Scientist: How does the starting design, a 78-residue minibinder, sit on this Bacillaceae transposase IS66 central domain-containing protein?

Target: MNMTRRWLPVVEAATEEIETALLASKTLHVDETRTSLRVNGKNQWMHVASTAKATRYGLHRSRGKQATDDIGILPRYKGTMVHDAYSVYPMYREASHVCHAHHLRELRAYTELYGHS

Starting design: MSARERNEMIQRANLIIQLWNFYMDAKRKAKKGDKEAKQEAKEYRKVMKKNLRELKRKAKKFGDEAALEFVREYKAML

A model of the two together, with the target as the first chain:
């Protein structure tokens, strides 16, 4: 057996526990950051979903919705996503959203940008 | 070790596995003459080494022998 194959099931099981905790949370912080890694001439993106107690990283070639769909947490999340205003995140309409836009920062405490039921 | 620190170590290990898969794919393409893939493999190797070093540091801090074994095995394959 390949050395990488020995560790894959262990890390995958632990990652599933983390995903379960994230999906159960009332509030999920989400973000994406371009990295210096390149594949086929394109920079890779680090996608992050986190709470106070749990974090999930996903490295992906796409910044956008394809990546968050492929990682698979956000399509299933139904609580409140907290993120910036220029992200793909509001496209996940089963979740409520709190968006940090520079121009909307003062209104954050009084409104949610969008919720669903 | 806190639950959050344990989760971050696990996610770093998961990231190393993802990087390894991209690294091996790039190496395979480089063997077939893809010069762009050759450069990409070098970058993946460098980032993997950085993440292995960081995971090793955390594993030593918390006395996590399983994580140290993980680090040693991946370093040996690079």
């Amino acid at each position: 057996m390949n050395m990488t194959r020995r560790w894959l099931p262990v890390v995958e099981a632990a990652t599933e526990e983390i995903e379960t905790a994230l999906l159960a949370s009332k509030t999920l912080h989400v973000d994406e950051t371009r990295t210096s890694l390149r594949v086929n001439g394109k920079n890779q993106w680090m996608h992050v979903a986190s709470t106070a107690k749990a974090t999930r990283y996903g490295l992906h070639r796409s910044r956008g919705k394809q990546a968050t769909d492929d990682i698979g947490i956000l399509p299933r999340y139904k609580g409140t996503m907290v993120h910036d205003a220029y992200s793909v995140y509001p496209m996940y309409r089963e979740a409520s959203h709190v968006c940090h836009a520079h121009h909307l920062r003062e209104l954050r405490a009084y409104t949610e940008l969008y919720g669903h039921s | 070790m806190s639950a959050r620190e344990r989760n971050e170590m696990i996610q770093r290990a998961n990231l190393i596995i993802q990087l390894w898969n991209f690294y091996m794919d790039a190496k395979r393409k480089a063997k077939k003459g893809d010069k762009e893939a050759k450069q990409e493999a070098k970058e993946y190797r460098k980032v993997m080494k950085k993440n292995l070093r960081e995971l090793k540091r955390k594993a030593k801090k918390f006395g996590d022998e399983a994580a140290l074994e993980f680090v040693r095995e991946y370093k040996a394959m690079l």

Colleague: Binder helix 1 lies along a target helix and the neighbouring strands. Helix 2 meets the target loop from L37 to G41, and helix 3 covers target M3, T4, R6 and W7. All structures and effects on binding here are computed, not measured.

Scientist: That start is our working design. Binder E73 touches target M3 and W7, hydrogen-bonds to W7 and forms a salt bridge with R6. Would binding be better or worse after E73G?

Colleague: Worse, by prediction, so E73 stays. The mutant cannot be placed reliably. Glycine removes the side chain behind those contacts and may also loosen helix 3.

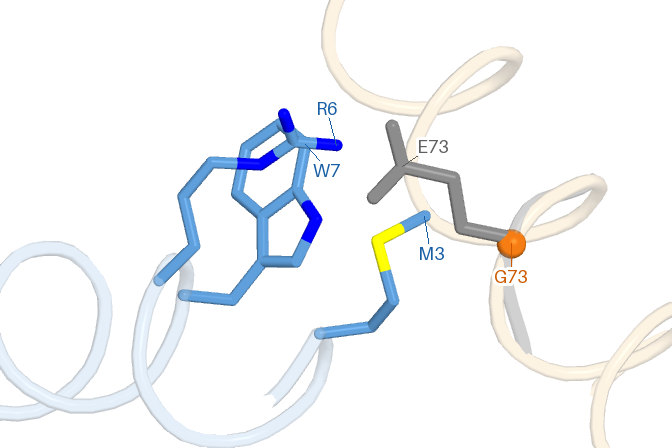
E73G, overlaid on the earlier pose, has the old side chain in gray, the new residue in orange and target M3, R6 and W7 in blue. In every panel, a dashed line is a polar contact in that particular model; the discussion ignores those that don't recur across predictions.

Scientist: Binder N14 rests against target V11. Is N14H tolerated without loss of affinity?

Colleague: Yes, and predicted affinity even improves, so it joins the working design. Histidine touches target V11 and T15, although binder L19 leaves target L59. The ring probably covers more of the target helix.

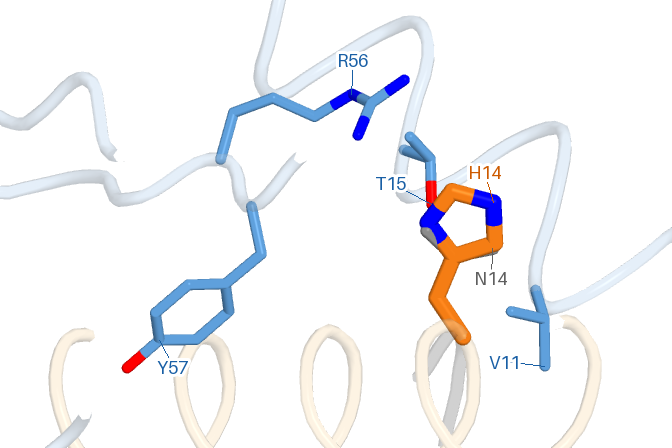
N14H is shown with target V11, T15, R56 and Y57.

Scientist: Binder Q11 touches target I18, R56 and Y57, hydrogen-bonding to T15 and the Y57 backbone. Is Q11L/H14N, which also replaces that histidine, a worse binder than the working design?

Colleague: Yes, it is predicted to bind far worse, and no dependable pose emerges. Losing histidine plausibly contributes, and branched leucine may fit poorly, but their shares are unclear.

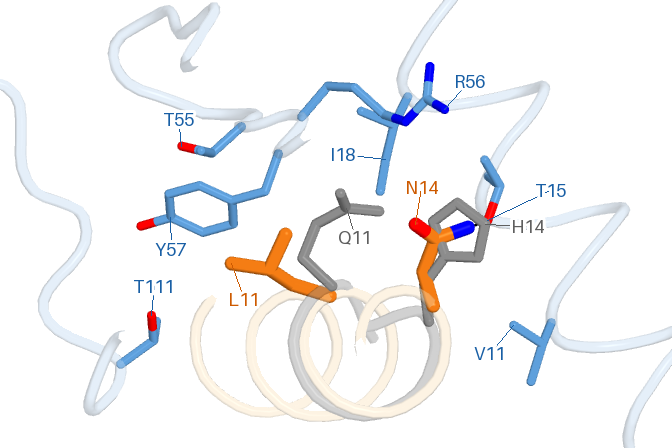
Q11L/H14N is shown with target V11, T15, I18, R56 and Y57.

Scientist: Binder R4 touches target A52 and hydrogen-bonds to its backbone, while binder E36 meets target N40. What does R4W/E36Y predict for engagement?

Colleague: Probably no change, so neither is kept. Tryptophan spreads across target A52 through T55, while tyrosine finds no lasting partner. The effects could cancel, or both could be small.

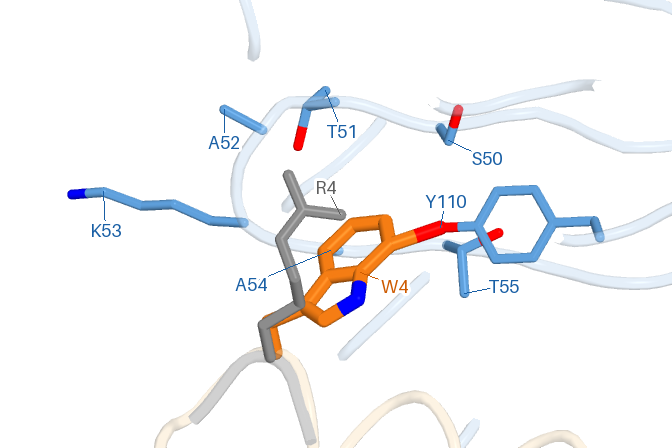
R4W is shown with target A52, K53, A54 and T55.

Scientist: Binder E54, in helix 2, has no stable target contact. Is binding increased, decreased or unchanged with E54L?

Colleague: Unchanged in the model, so E54 remains. Leucine finds no partner either, which may explain it, though binder Q18 loses its hydrogen bond to the target L59 backbone.

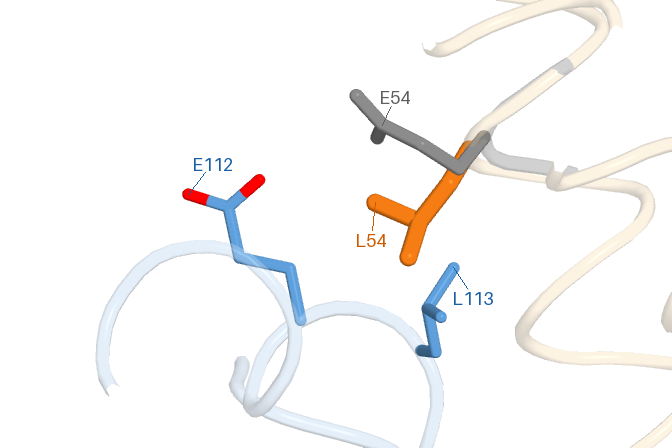
E54L is shown with target E112 and L113.

Scientist: Binder R4 still meets target A52, and binder F22 leans on target L59. With R4K/F22L, does the binder hold on differently?

Colleague: Yes, it is expected to hold on better, and both mutations carry forward. Lysine only grazes target T51 through K53. Binder L22 and L19 now reach target V39 and L37 respectively, while binder Q18 loses its bond to target L59. Better packing against the loop may help, but neither mutation can be credited alone.

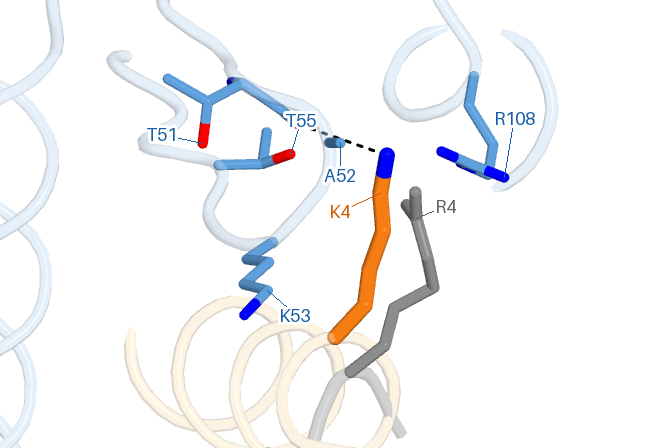
R4K is shown with target T51, A52 and K53.

Scientist: Binder Y44, in helix 2, touches target L37 and R38 and hydrogen-bonds to the R38 backbone. Would Y44L bind better or worse?

Colleague: Far better, by prediction, and it becomes the working design. Leucine keeps only target L37, which binder L19 leaves. Binder H14 gains a hydrogen bond to target T15, and binder L15 meets target L59. A smaller hydrophobic side chain at the loop may let helix 1 settle better.

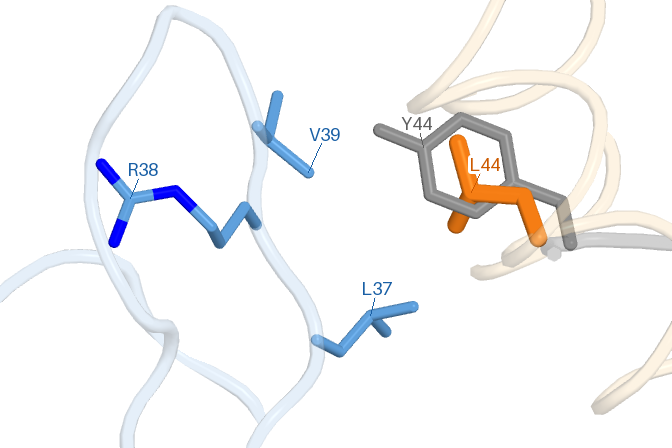
Y44L is shown with target L37, R38 and V39.

Scientist: Binder Q39, also in helix 2, makes no lasting target contact. Is Q39E tolerated?

Colleague: Yes, with predicted affinity unchanged, so it is not adopted. The added charge probably sits too far from the target to matter.

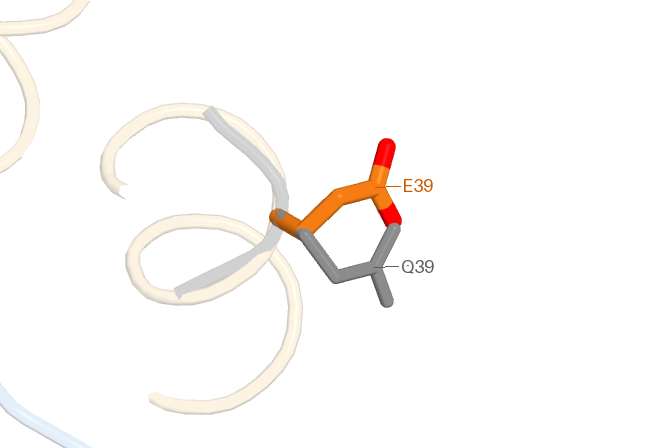
Q39E is shown with no target residue near enough to draw.

Scientist: Binder E69 forms a salt bridge with target R6 and touches W7. Is E69K worse than the working design?

Colleague: No, modelled binding is about the same, and E69 stays. Lysine keeps target W7 but puts positive charge beside R6, while binder W20 gains target M3. That salt bridge seems dispensable.

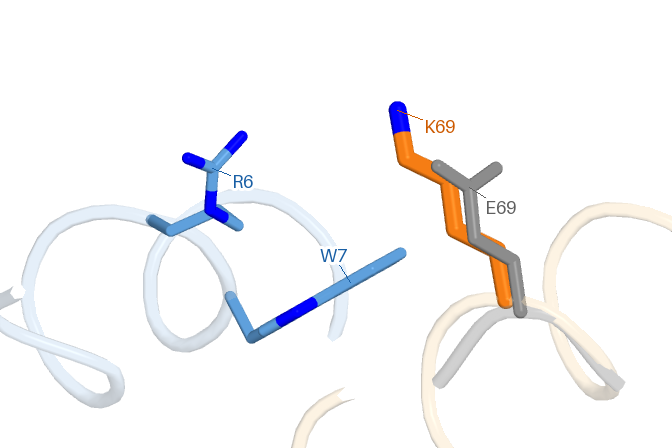
E69K is shown with target R6 and W7.

Scientist: Binder F70 also lies against target W7. Predict the consequence of F70L for engagement.

Colleague: Probably no change, so F70 is retained. Leucine still meets target W7, suggesting that an aromatic ring is unnecessary here.

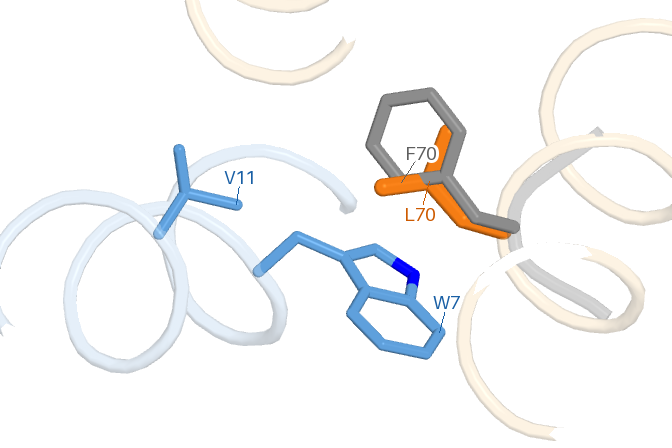
F70L is shown with target W7 and V11.

Scientist: Binder R12, in helix 1, touches target L113. How would you classify binding after R12D?

Colleague: Decreased in the prediction, so R12 stays. Aspartate hydrogen-bonds to target Y57, and binder Q11 to target R56, gains that don't explain the loss. Negative charge near target E112, or aspartate's poor helix propensity, might.

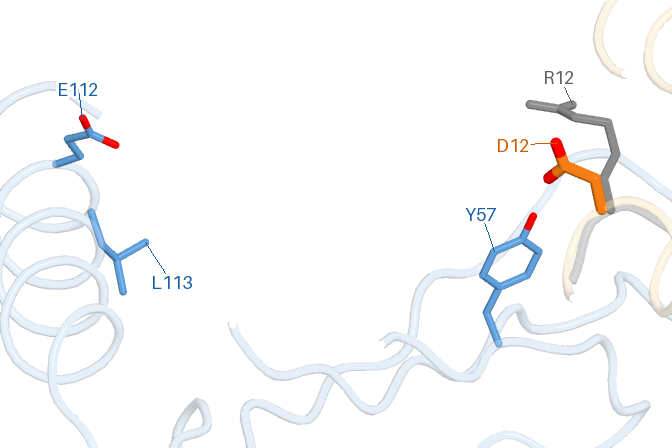
R12D is shown with target Y57, E112 and L113.

Scientist: Binder N51, in helix 2, just brushes target L113 and Y114. Does swapping in N51Y alter the hold?

Colleague: Not really; the computed hold is as before, and N51 remains. Tyrosine only skims target M46 and H116, and binder L15 loses target L59. The ring apparently adds little packing.

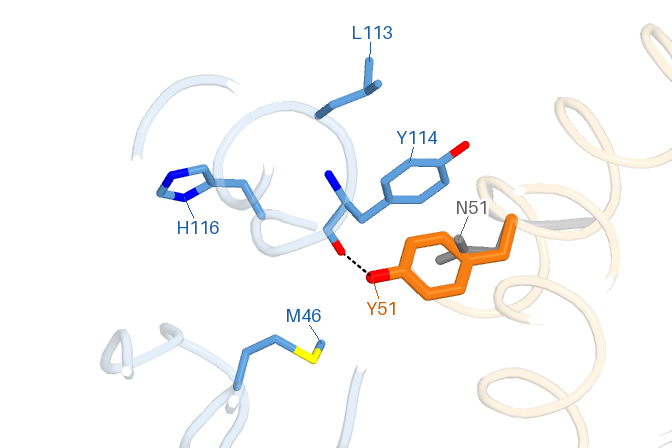
N51Y is shown with target M46, L113, Y114 and H116.

Scientist: Binder Q11 still lies against target I18, R56 and Y57, with hydrogen bonds to T15 and the Y57 backbone. Is Q11M better or worse?

Colleague: Better in the model, so it enters the working design. Methionine keeps the packing without those bonds. Binder L15, Q18 and L19 gain target Y57, G58 and L59 respectively, though binder H14 loses target V11 and its bond to T15. A flexible, unbranched hydrophobic chain may fit between helix and strand in a way leucine perhaps cannot.

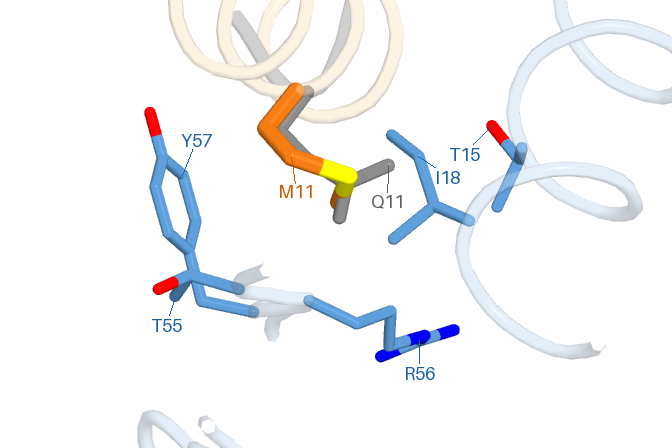
Q11M is shown with target T15, I18, R56 and Y57.

Scientist: Binder E69 still pairs with target R6 and touches W7. Is E69W tolerated without losing affinity?

Colleague: Yes, expected affinity is unchanged, as is the working design. Tryptophan keeps target W7 without the salt bridge, again suggesting that this charge matters little.

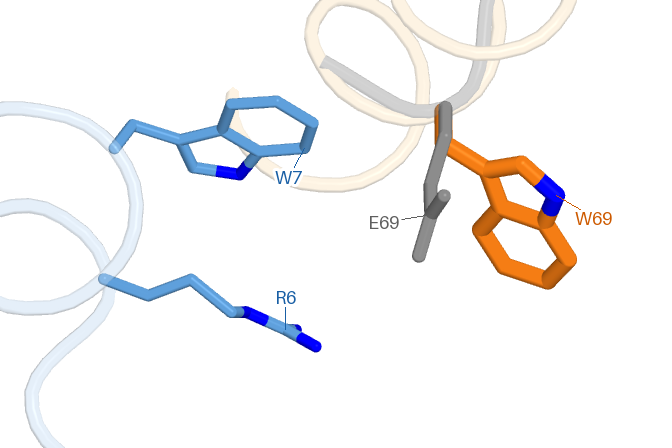
E69W is shown with target R6 and W7.

Scientist: Binder I10 covers target A14 and I18, and binder M11 covers target I18, R56 and Y57. Is I10Q/M11A worse than the working design?

Colleague: Yes, predicted binding is far worse, and both mutations are dropped. Glutamine retains only target A14, and alanine only Y57. Losing their packing on target I18 is a likely cause, though neither mutation is isolated.

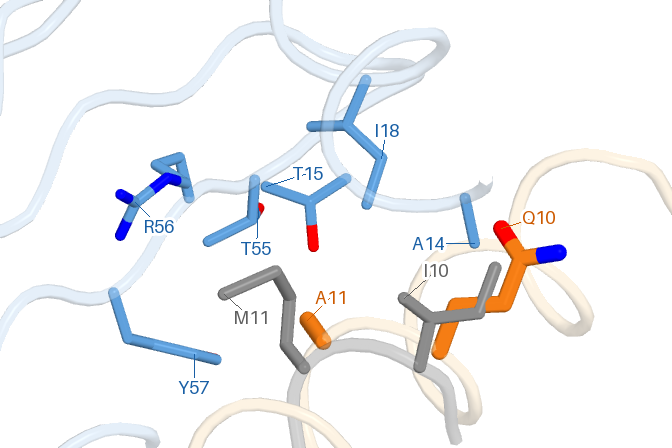
I10Q/M11A is shown with target A14, I18, R56 and Y57.

Scientist: Binder E36 now only grazes target N40 and G41. What is the prediction for engagement with E36T?

Colleague: Probably no change, so E36 stays. Threonine has no persistent target contact, suggesting a peripheral position. Binder R12 gains a salt bridge to target E112 and a backbone hydrogen bond with Y57, without evident benefit.

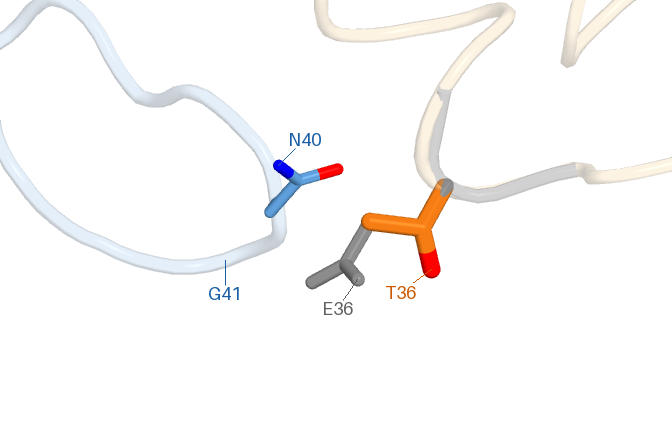
E36T is shown with target N40 and G41.

Scientist: Which design comes out best overall?

Colleague: The one carrying R4K/Q11M/N14H/F22L/Y44L, predicted to bind far better than the start, with a confidently modelled interface.

Final design: MSAKERNEMIMRAHLIIQLWNLYMDAKRKAKKGDKEAKQEAKELRKVMKKNLRELKRKAKKFGDEAALEFVREYKAML

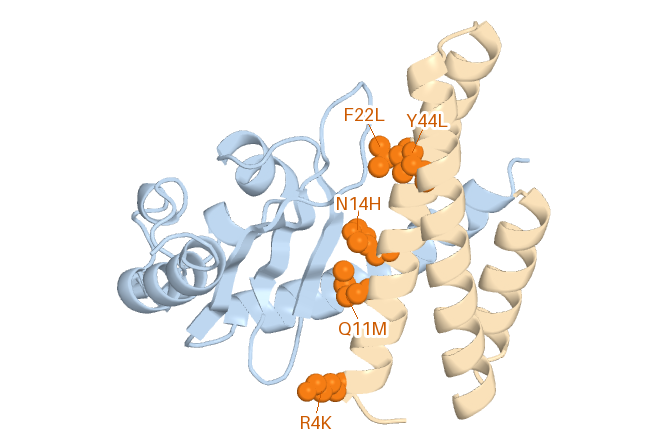
The final complex has the target in pale blue, the binder in pale orange and side chains differing from the start as orange spheres.

Scientist: What does this target want from a binder?

Colleague: The predictions favor hydrophobic cover for target I18 and the adjacent strand, supplied by binder I10 and M11, with histidine at 14, which ends up hydrogen-bonded to target R56. At the loop, they favor leucine over tyrosine at binder 44, facing target L37. Binder L22 meets target V39, though its benefit is seen only together with K4. On helix 3, they favor keeping binder E73 against target R6 and W7, while positions 69 and 70 are more permissive.

They argue against glycine at binder 73, aspartate at 12, and the pairs Q11L/H14N and I10Q/M11A. The mutations at peripheral binder positions 36, 39, 51 and 54 offer no predicted gain.